The target is a phosphoribosylpyrophosphate synthetase from Saprospiraceae, or possibly one domain of it. The site spans a helix, neighbouring strands and several loops, which a 76-residue minibinder meets with its first and fourth helices. Every structure and every effect on binding here comes from computational prediction, and none is measured.

Target sequence: MILDKYDTLMVAVDDLTAKGYTDTFKARKQVVEALYAKQEFDPEDLRIVKTYRFDGMTNPSDDVELFAIMANDGTMGTLVHSYGAEEDQNADMIKKIKFA

Starting binder: QNEEELKRIKDKFLEELPDQPEEAKEFLEELIDQKESGKFSKKKAEEKFRKFIRGFRGSRRYILMILFRRLIKLLQ

Predicted structure:
Amino acid sequence: MILDKYDTLMVAVDDLTAKGYTDTFKARKQVVEALYAKQEFDPEDLRIVKTYRFDGMTNPSDDVELFAIMANDGTMGTLVHSYGAEEDQNADMIKKIKFA
Amino acid sequence: QNEEELKRIKDKFLEELPDQPEEAKEFLEELIDQKESGKFSKKKAEEKFRKFIRGFRGSRRYILMILFRRLIKLLQ
């Protein structure tokens, strides 16, 4: 059972990994990629199981959000999204992923 | 096998650095050399990674941190 809160992002990732969320997702323009499994998913095939927010330093652009995600084929992993200008993931793609 | 997983982690690590992969390659090769020679130290690897990661921000920094943790598990 995954927790409602974690103290830091890396603690969350470690615990989620231990609980089966072992892949890492990256939102591209046309697909969501599971980096470790080398698989591509349409956002309709994914569900967000839980979200976690971690405050950065004093700058809100350093805040990150962590998503625990499950795919229809049983693939489980996490997606980290930063709100900073150097984020290279597609935010519109992330918004297409529905909550479980 | 561990060797296939190591290759995948190396490849994904380098994919996060498309512009200047030489520093990442040197970092990864040094860790692997240390493992093969029996000289691997988790603490020293973490110190080197901390210096390496200072140049990154946003989700890329965290993706690299996640990949590094997987790498360390394989090398221990």

At the outset, the binder's helix 4 lays Y62, M65 and I66 against a nonpolar patch formed by the target's L9, M10, V13, V64 and V80. From helix 1, the binder's K12 and E16 form salt bridges with target E33 and K26. Each step changes the binder and is compared with the working design, the best so far.

With E5F/R69H/R70K, is predicted binding tightened or loosened? Tightened, by the look of it. In helix 1, F5 rests against target Y36, where the glutamate had no lasting contact. In helix 4, H69 replaces a salt bridge to target D14 with a hydrogen bond and packing, while K70 keeps the hydrogen bond to the target's T22 backbone but leaves Y36. The new aromatic pairing plausibly helps, though the three changes share the credit. All enter the working design.

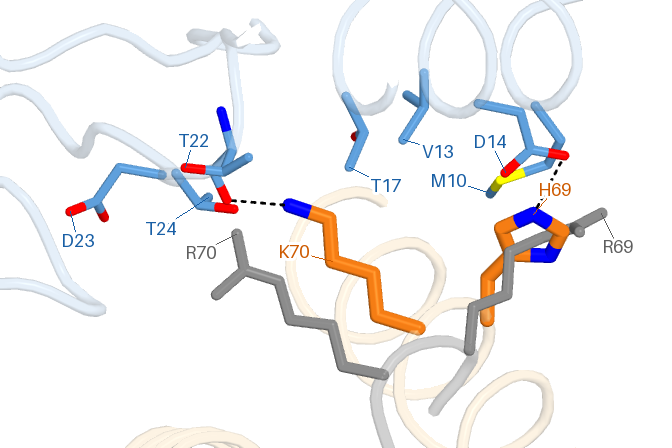
R70K and R69H near target M10, D14 and T22, with old side chains gray, new ones orange and target residues blue. Throughout, dashed lines are the polar contacts of just the one model drawn; some don't hold up in repeat predictions, and the text doesn't count them.

Does K12E/K73E make the modelled binder stickier? No, less sticky. Binder position 12 still touches target L35 but loses its salt bridge to E33, and position 73, in helix 4, loses its bridge to target D14. Both reversals put an acid near an acid, a likely reason for the decline. The lysines stay.

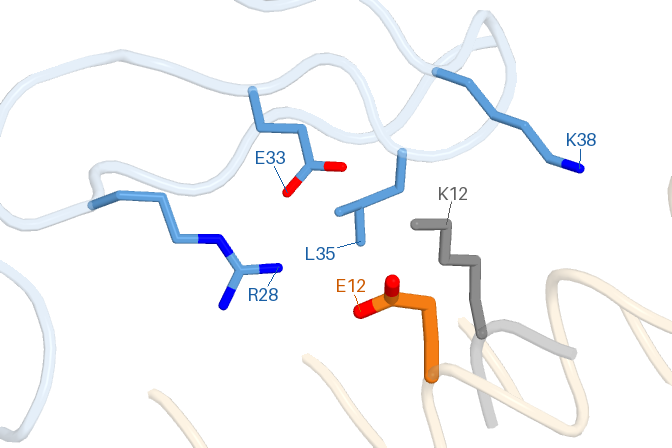
K12E beside target E33 and L35.

Is the S59E variant predicted to bind more tightly or more loosely? Far more loosely. The serine in helix 4 hydrogen-bonds to the target's S82 backbone, E87 and Q89. With glutamate, no reliable binding arrangement emerges. A longer, negative side chain probably fits poorly beside the acidic E86, E87 and D88 of this target loop, and S59 remains.

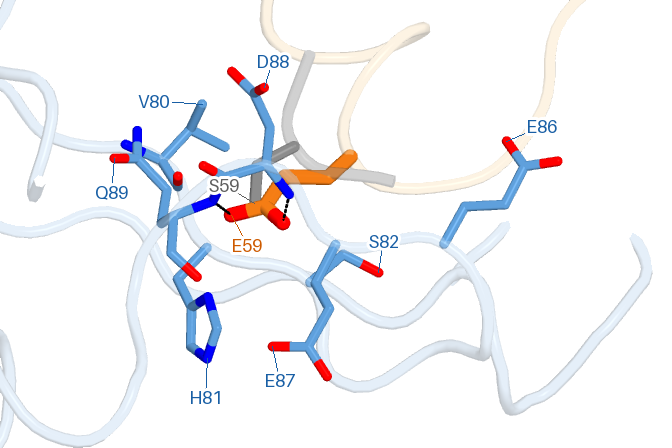
S59E among target S82, E87, D88 and Q89.

Which direction does the computed affinity move with Y62D? Sharply downward. The tyrosine lies against target L9, V64, V80 and S82. Aspartate keeps only V80 of these, and pairs with target K26 as the binder settles into a different position. A salt bridge seems a poor exchange for a ring covering a greasy patch, so the change is dropped.

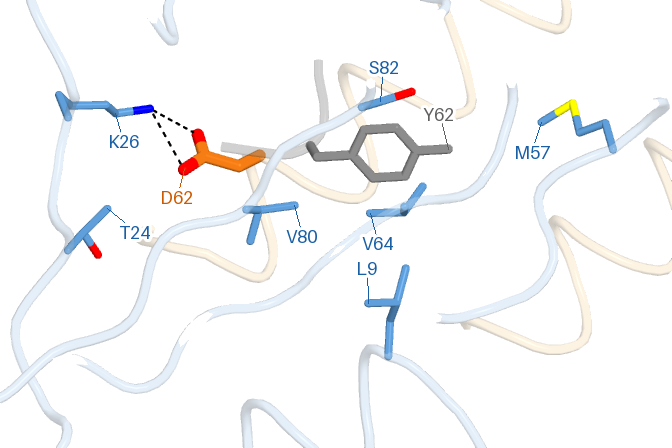
Y62D with target L9, K26, V64 and V80.

What is the predicted verdict on E16K/K73L? Unfavorable: much weaker binding. The change removes the partners of both target K26 and target D14, and the binder can no longer be placed with confidence. K16 may also repel K26, but the two losses cannot be weighed separately. Neither change is kept.

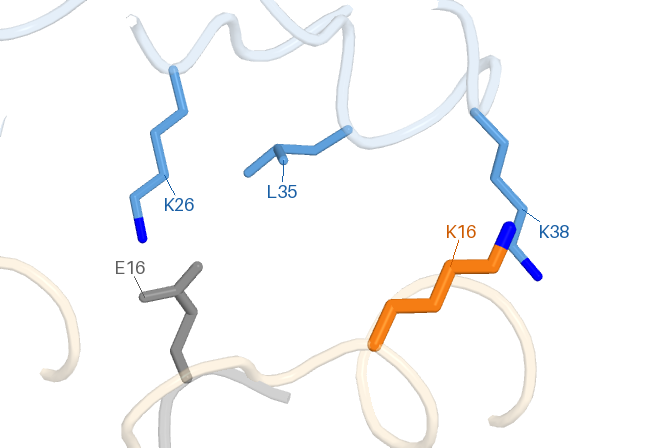
E16K near target K26, with the variant overlaid on the earlier design's pose.

Would you expect F5V/M65V to destabilise the complex? Yes, it is likely destabilised, and severely. Binder F5 contacts target Y36, and M65 reaches target M10 and M57. With two valines, no dependable complex is predicted. The shorter side chains may fall short of their partners, though either could be chiefly responsible. The working design stands.

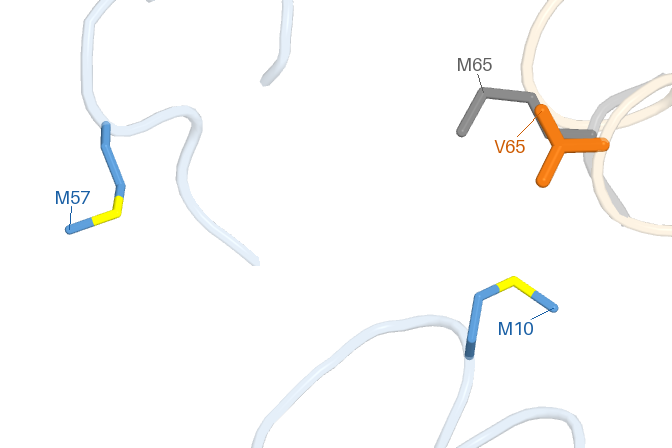
M65V beside target M10 and M57.

With Y62N, is modelled binding tightened or loosened? Greatly loosened. The tyrosine's packing with target L9, V64, V80 and S82 gives way to an uncertain placement of the whole binder. Asparagine is neutral, so aspartate's charge was probably not the whole trouble: neither small polar group can stand in for the ring. Y62 stays.

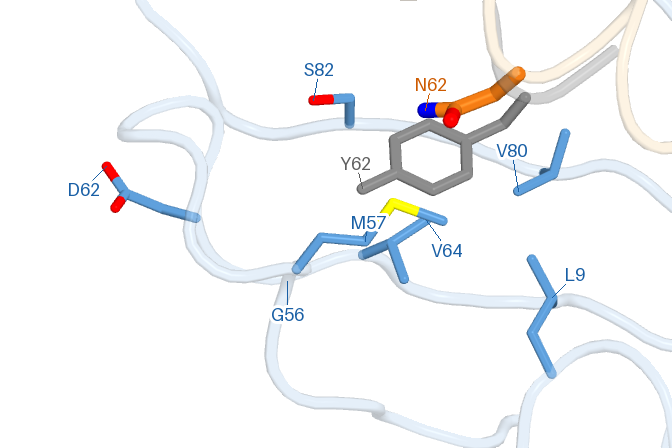
Y62N facing target L9, V64, V80 and S82.

Does K12I/S59T make the binder stickier in the prediction? Yes, stickier. I12 gives up the salt bridge to target E33 but touches Y36 as well as L35. T59 keeps the hydrogen bond to the target's S82 backbone and the packing with Q89, while shedding its hydrogen bonds to E87 and Q89. Binder R8 also gains a hydrogen bond to the target's L35 backbone. Better nonpolar packing may outweigh the lost polar contacts, though neither change is tested alone. Both are carried forward.

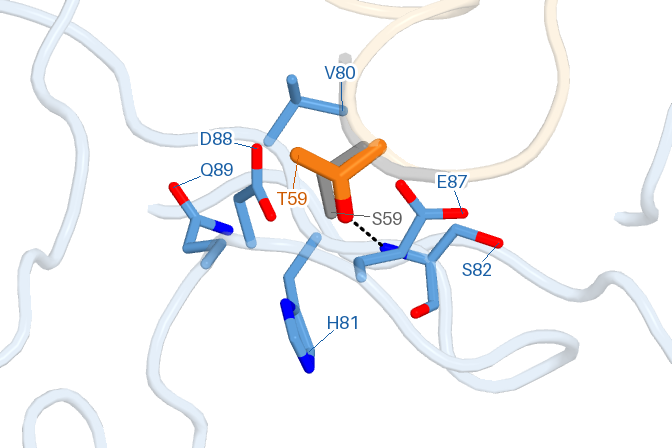
S59T beside target S82, E87 and Q89.

Should T59H/R60K/I66T bind more tightly or more loosely? More loosely, as modelled. In helix 4, H59 hydrogen-bonds to target D88 and Q89 but loses the S82 backbone. K60 only grazes target D88, where R60 sat near the like-charged K26. T66 trades packing on target M10, V13 and V80 for a hydrogen bond to T24. The binder shifts, and its new polar contacts apparently fail to repay the lost packing. All three are discarded.

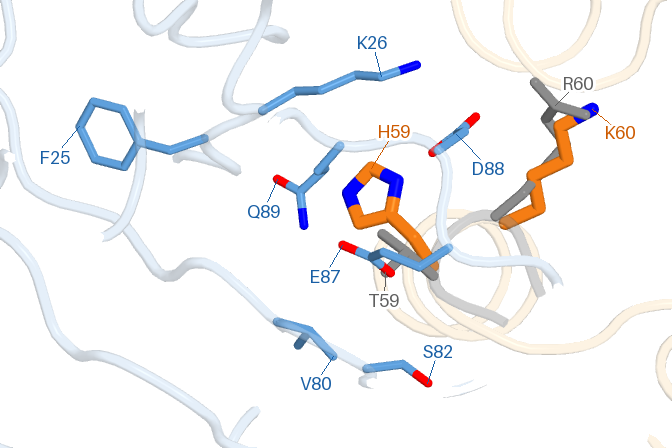
T59H and R60K near target K26, S82, D88 and Q89.

Which way does predicted affinity move with I12T/Y62G? Downward. T12 keeps target L35 but loses Y36. Glycine merely brushes target V80, where the tyrosine covered L9, M57, V64, V80 and S82 and hydrogen-bonded to the M57 backbone. Both changes strip away nonpolar surface, the probable cost, and neither is adopted.

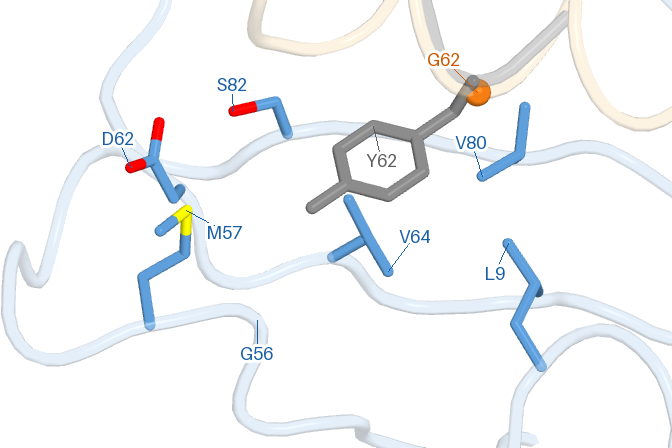
Y62G opposite target L9, M57, V64 and V80.

What is the computed verdict on I9T? Favorable: stronger binding. This isoleucine in helix 1 has no persistent target contact, whereas threonine both touches target Y36 and hydrogen-bonds to it. Binder K70 also gains a hydrogen bond to target T24. A small hydroxyl-bearing side chain seems well matched to the tyrosine's polar tip, and T9 joins the working design.

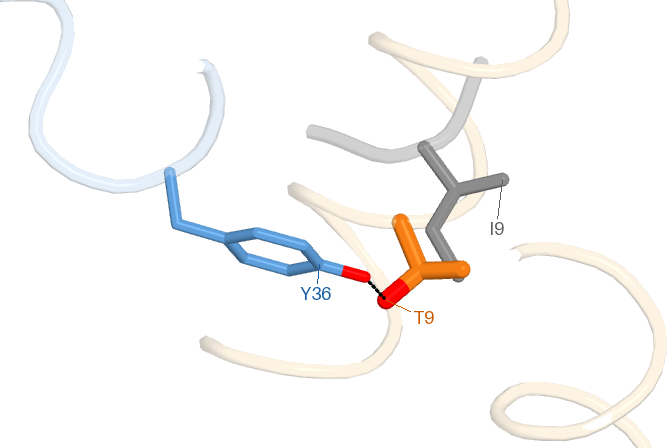
I9T next to target Y36.

Would you expect Q20Y to destabilise the complex? No, it is likely stabilised. Neither residue at this binder loop position makes steady contact with the target, so the contacts do not explain the gain. Y20 is kept.

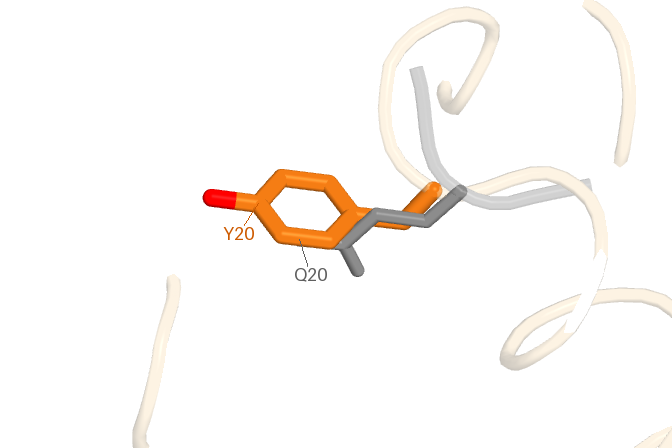
Q20Y, with no target residue close enough to draw.

With R60D, is predicted binding tightened or loosened? Loosened, it appears. The backbone hydrogen bond to target D88 survives, and the aspartate adds a salt bridge to target K26. However, it also presses its negative charge against D88, and that repulsion may outweigh the bridge. R60 remains.

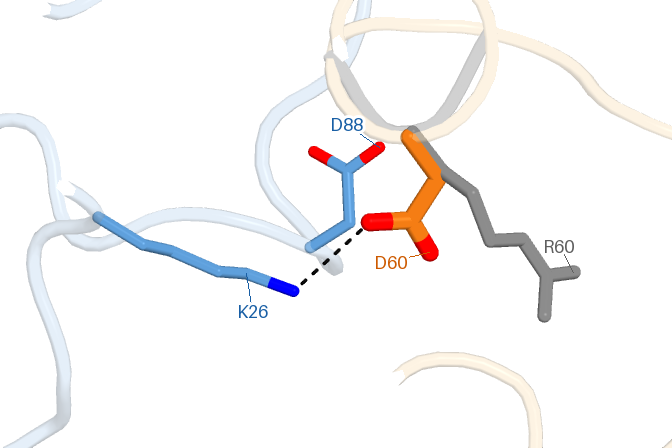
R60D between target K26 and D88.

Does M65I make the modelled binder stickier? No, about equally sticky. Isoleucine contacts target M10 as methionine does, although binder I66 loses its own contact there. A similarly sized nonpolar residue evidently serves, but with no gain the working design keeps M65.

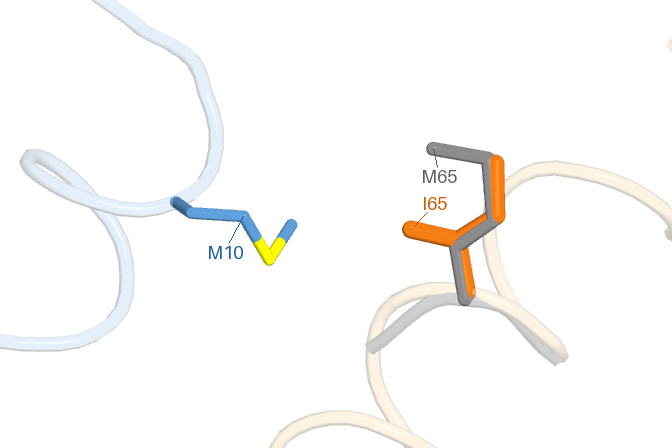
M65I against target M10.

Is R60D/R61A/Y62L expected to bind more tightly or more loosely? More loosely. D60 again pairs with target K26, this time without the backbone hydrogen bond to D88. A61 loses a faint contact with target M57, and L62 holds target V64, V80 and S82 but misses L9. Since R60D is unfavorable alone, the decline cannot be pinned on leucine. The set is dropped.

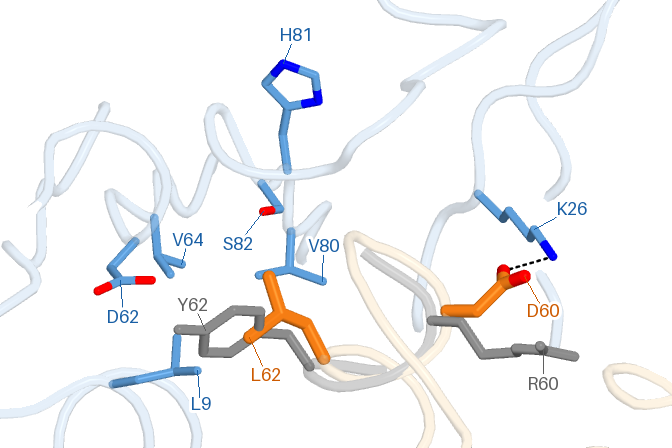
Y62L and R60D with target L9, K26, V64 and V80.

Which direction does modelled affinity move with E36L? Downward. This position in the binder's helix 2 has no regular contact with the target before or after, so the interface offers no explanation. The glutamate stays.

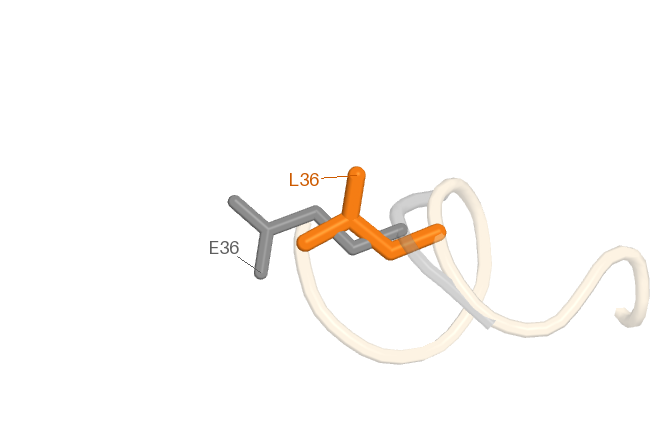
E36L, with no target residue within drawing range.

What is the predicted verdict on R57S/I63T? Unfavorable: weaker binding. The binder's loop residue 57 only skims target E86 and D88 as arginine, and E86 as serine. In helix 4, I63 leans on target K26, while threonine scarcely reaches K26 or V80. Binder L67 also loses target Y36. Thinner packing is a plausible cause, and neither change is retained.

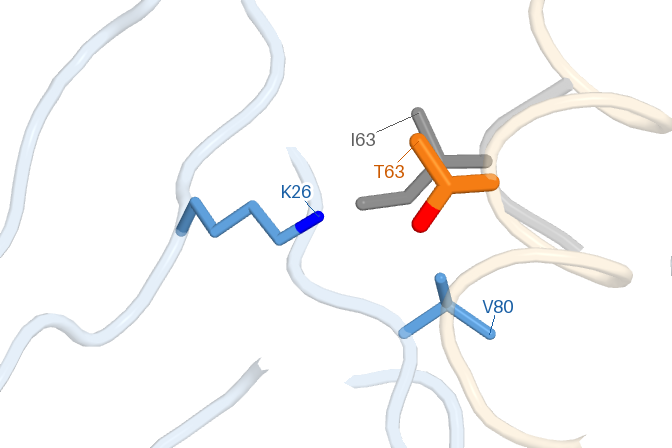
I63T near target K26 and V80.

Would you expect R8E to destabilise the complex? Yes, it is likely destabilised. From helix 1, arginine hydrogen-bonds to the target's L35 backbone and lies along Y36 and K38, despite sharing the lysine's charge. Glutamate keeps only Y36, though binder E15 gains a salt bridge to K38. Arginine's reach and hydrogen bond seem to matter more than charge matching, so R8 stays.

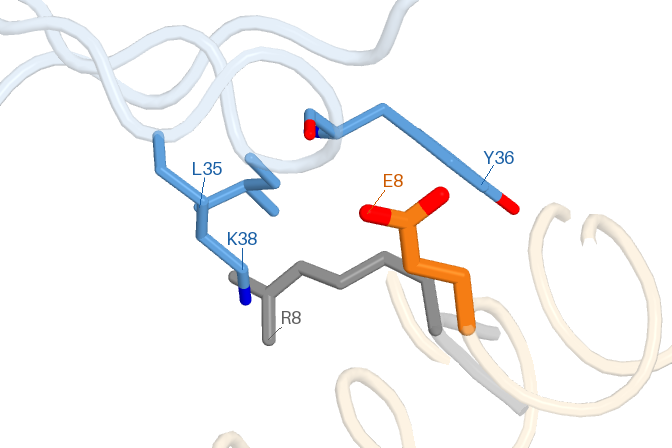
R8E beside target L35, Y36 and K38.

With L31I/K39R/Y62L, is computed binding tightened or loosened? Loosened, by the look of it. Binder positions 31, in helix 2, and 39, in a loop, make no lasting target contact either way. Leucine at 62 again keeps target V64, V80 and S82 but loses L9. That gap is the visible suspect, although distant changes can matter too. The working design is unchanged.

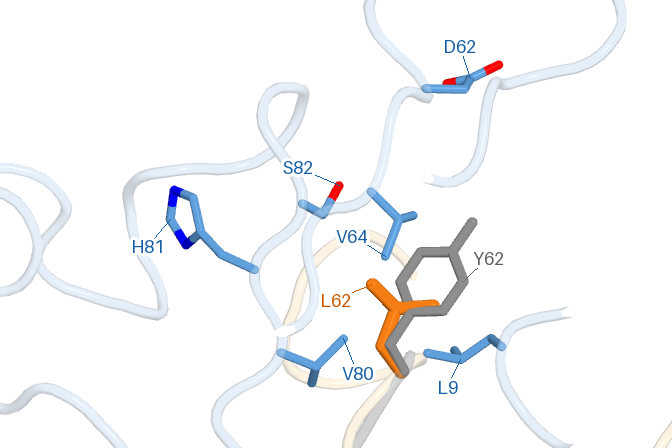
Y62L with target L9, V64, V80 and S82.

The best design overall carries E5F/I9T/K12I/Q20Y/S59T/R69H/R70K. It is predicted to bind far better than the start, with a confidently modelled interface.

Final binder: QNEEFLKRTKDIFLEELPDYPEEAKEFLEELIDQKESGKFSKKKAEEKFRKFIRGFRGTRRYILMILFHKLIKLLQ

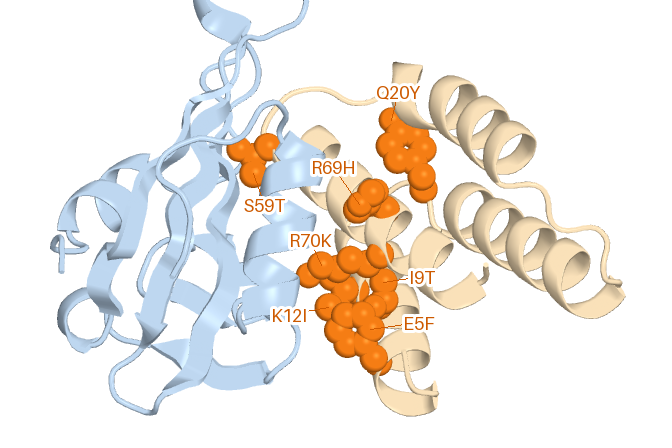
The final complex, with the target pale blue, the binder pale orange and side chains that differ from the start as orange spheres.

For this target, the predictions favor a nonpolar core on the binder's helix 4: tyrosine at 62 over target L9, V64 and V80, methionine or isoleucine at 65 against M10, and isoleucine at 66 and 63 against V13 and K26 respectively. On helix 1, they favor surrounding target L35 and Y36 with an aromatic F5, a nonpolar I12 and hydrogen bonds from R8 and T9. Around the edges, the preferred design has a small hydroxyl side chain at 59 for the target's S82 backbone, E16 opposite target K26, H69 and K73 at target D14, and K70 at the target's T22 backbone. Several of these preferences rest on combined changes, and the benefit of binder Y20 is unexplained.

The predictions disfavor small polar residues at binder position 62, acids at 8, 59 or 60, and sets of changes that shrink the nonpolar contacts or remove the edge salt bridges in pairs. A new salt bridge is not enough to raise predicted affinity when it costs packing or brings like charges together.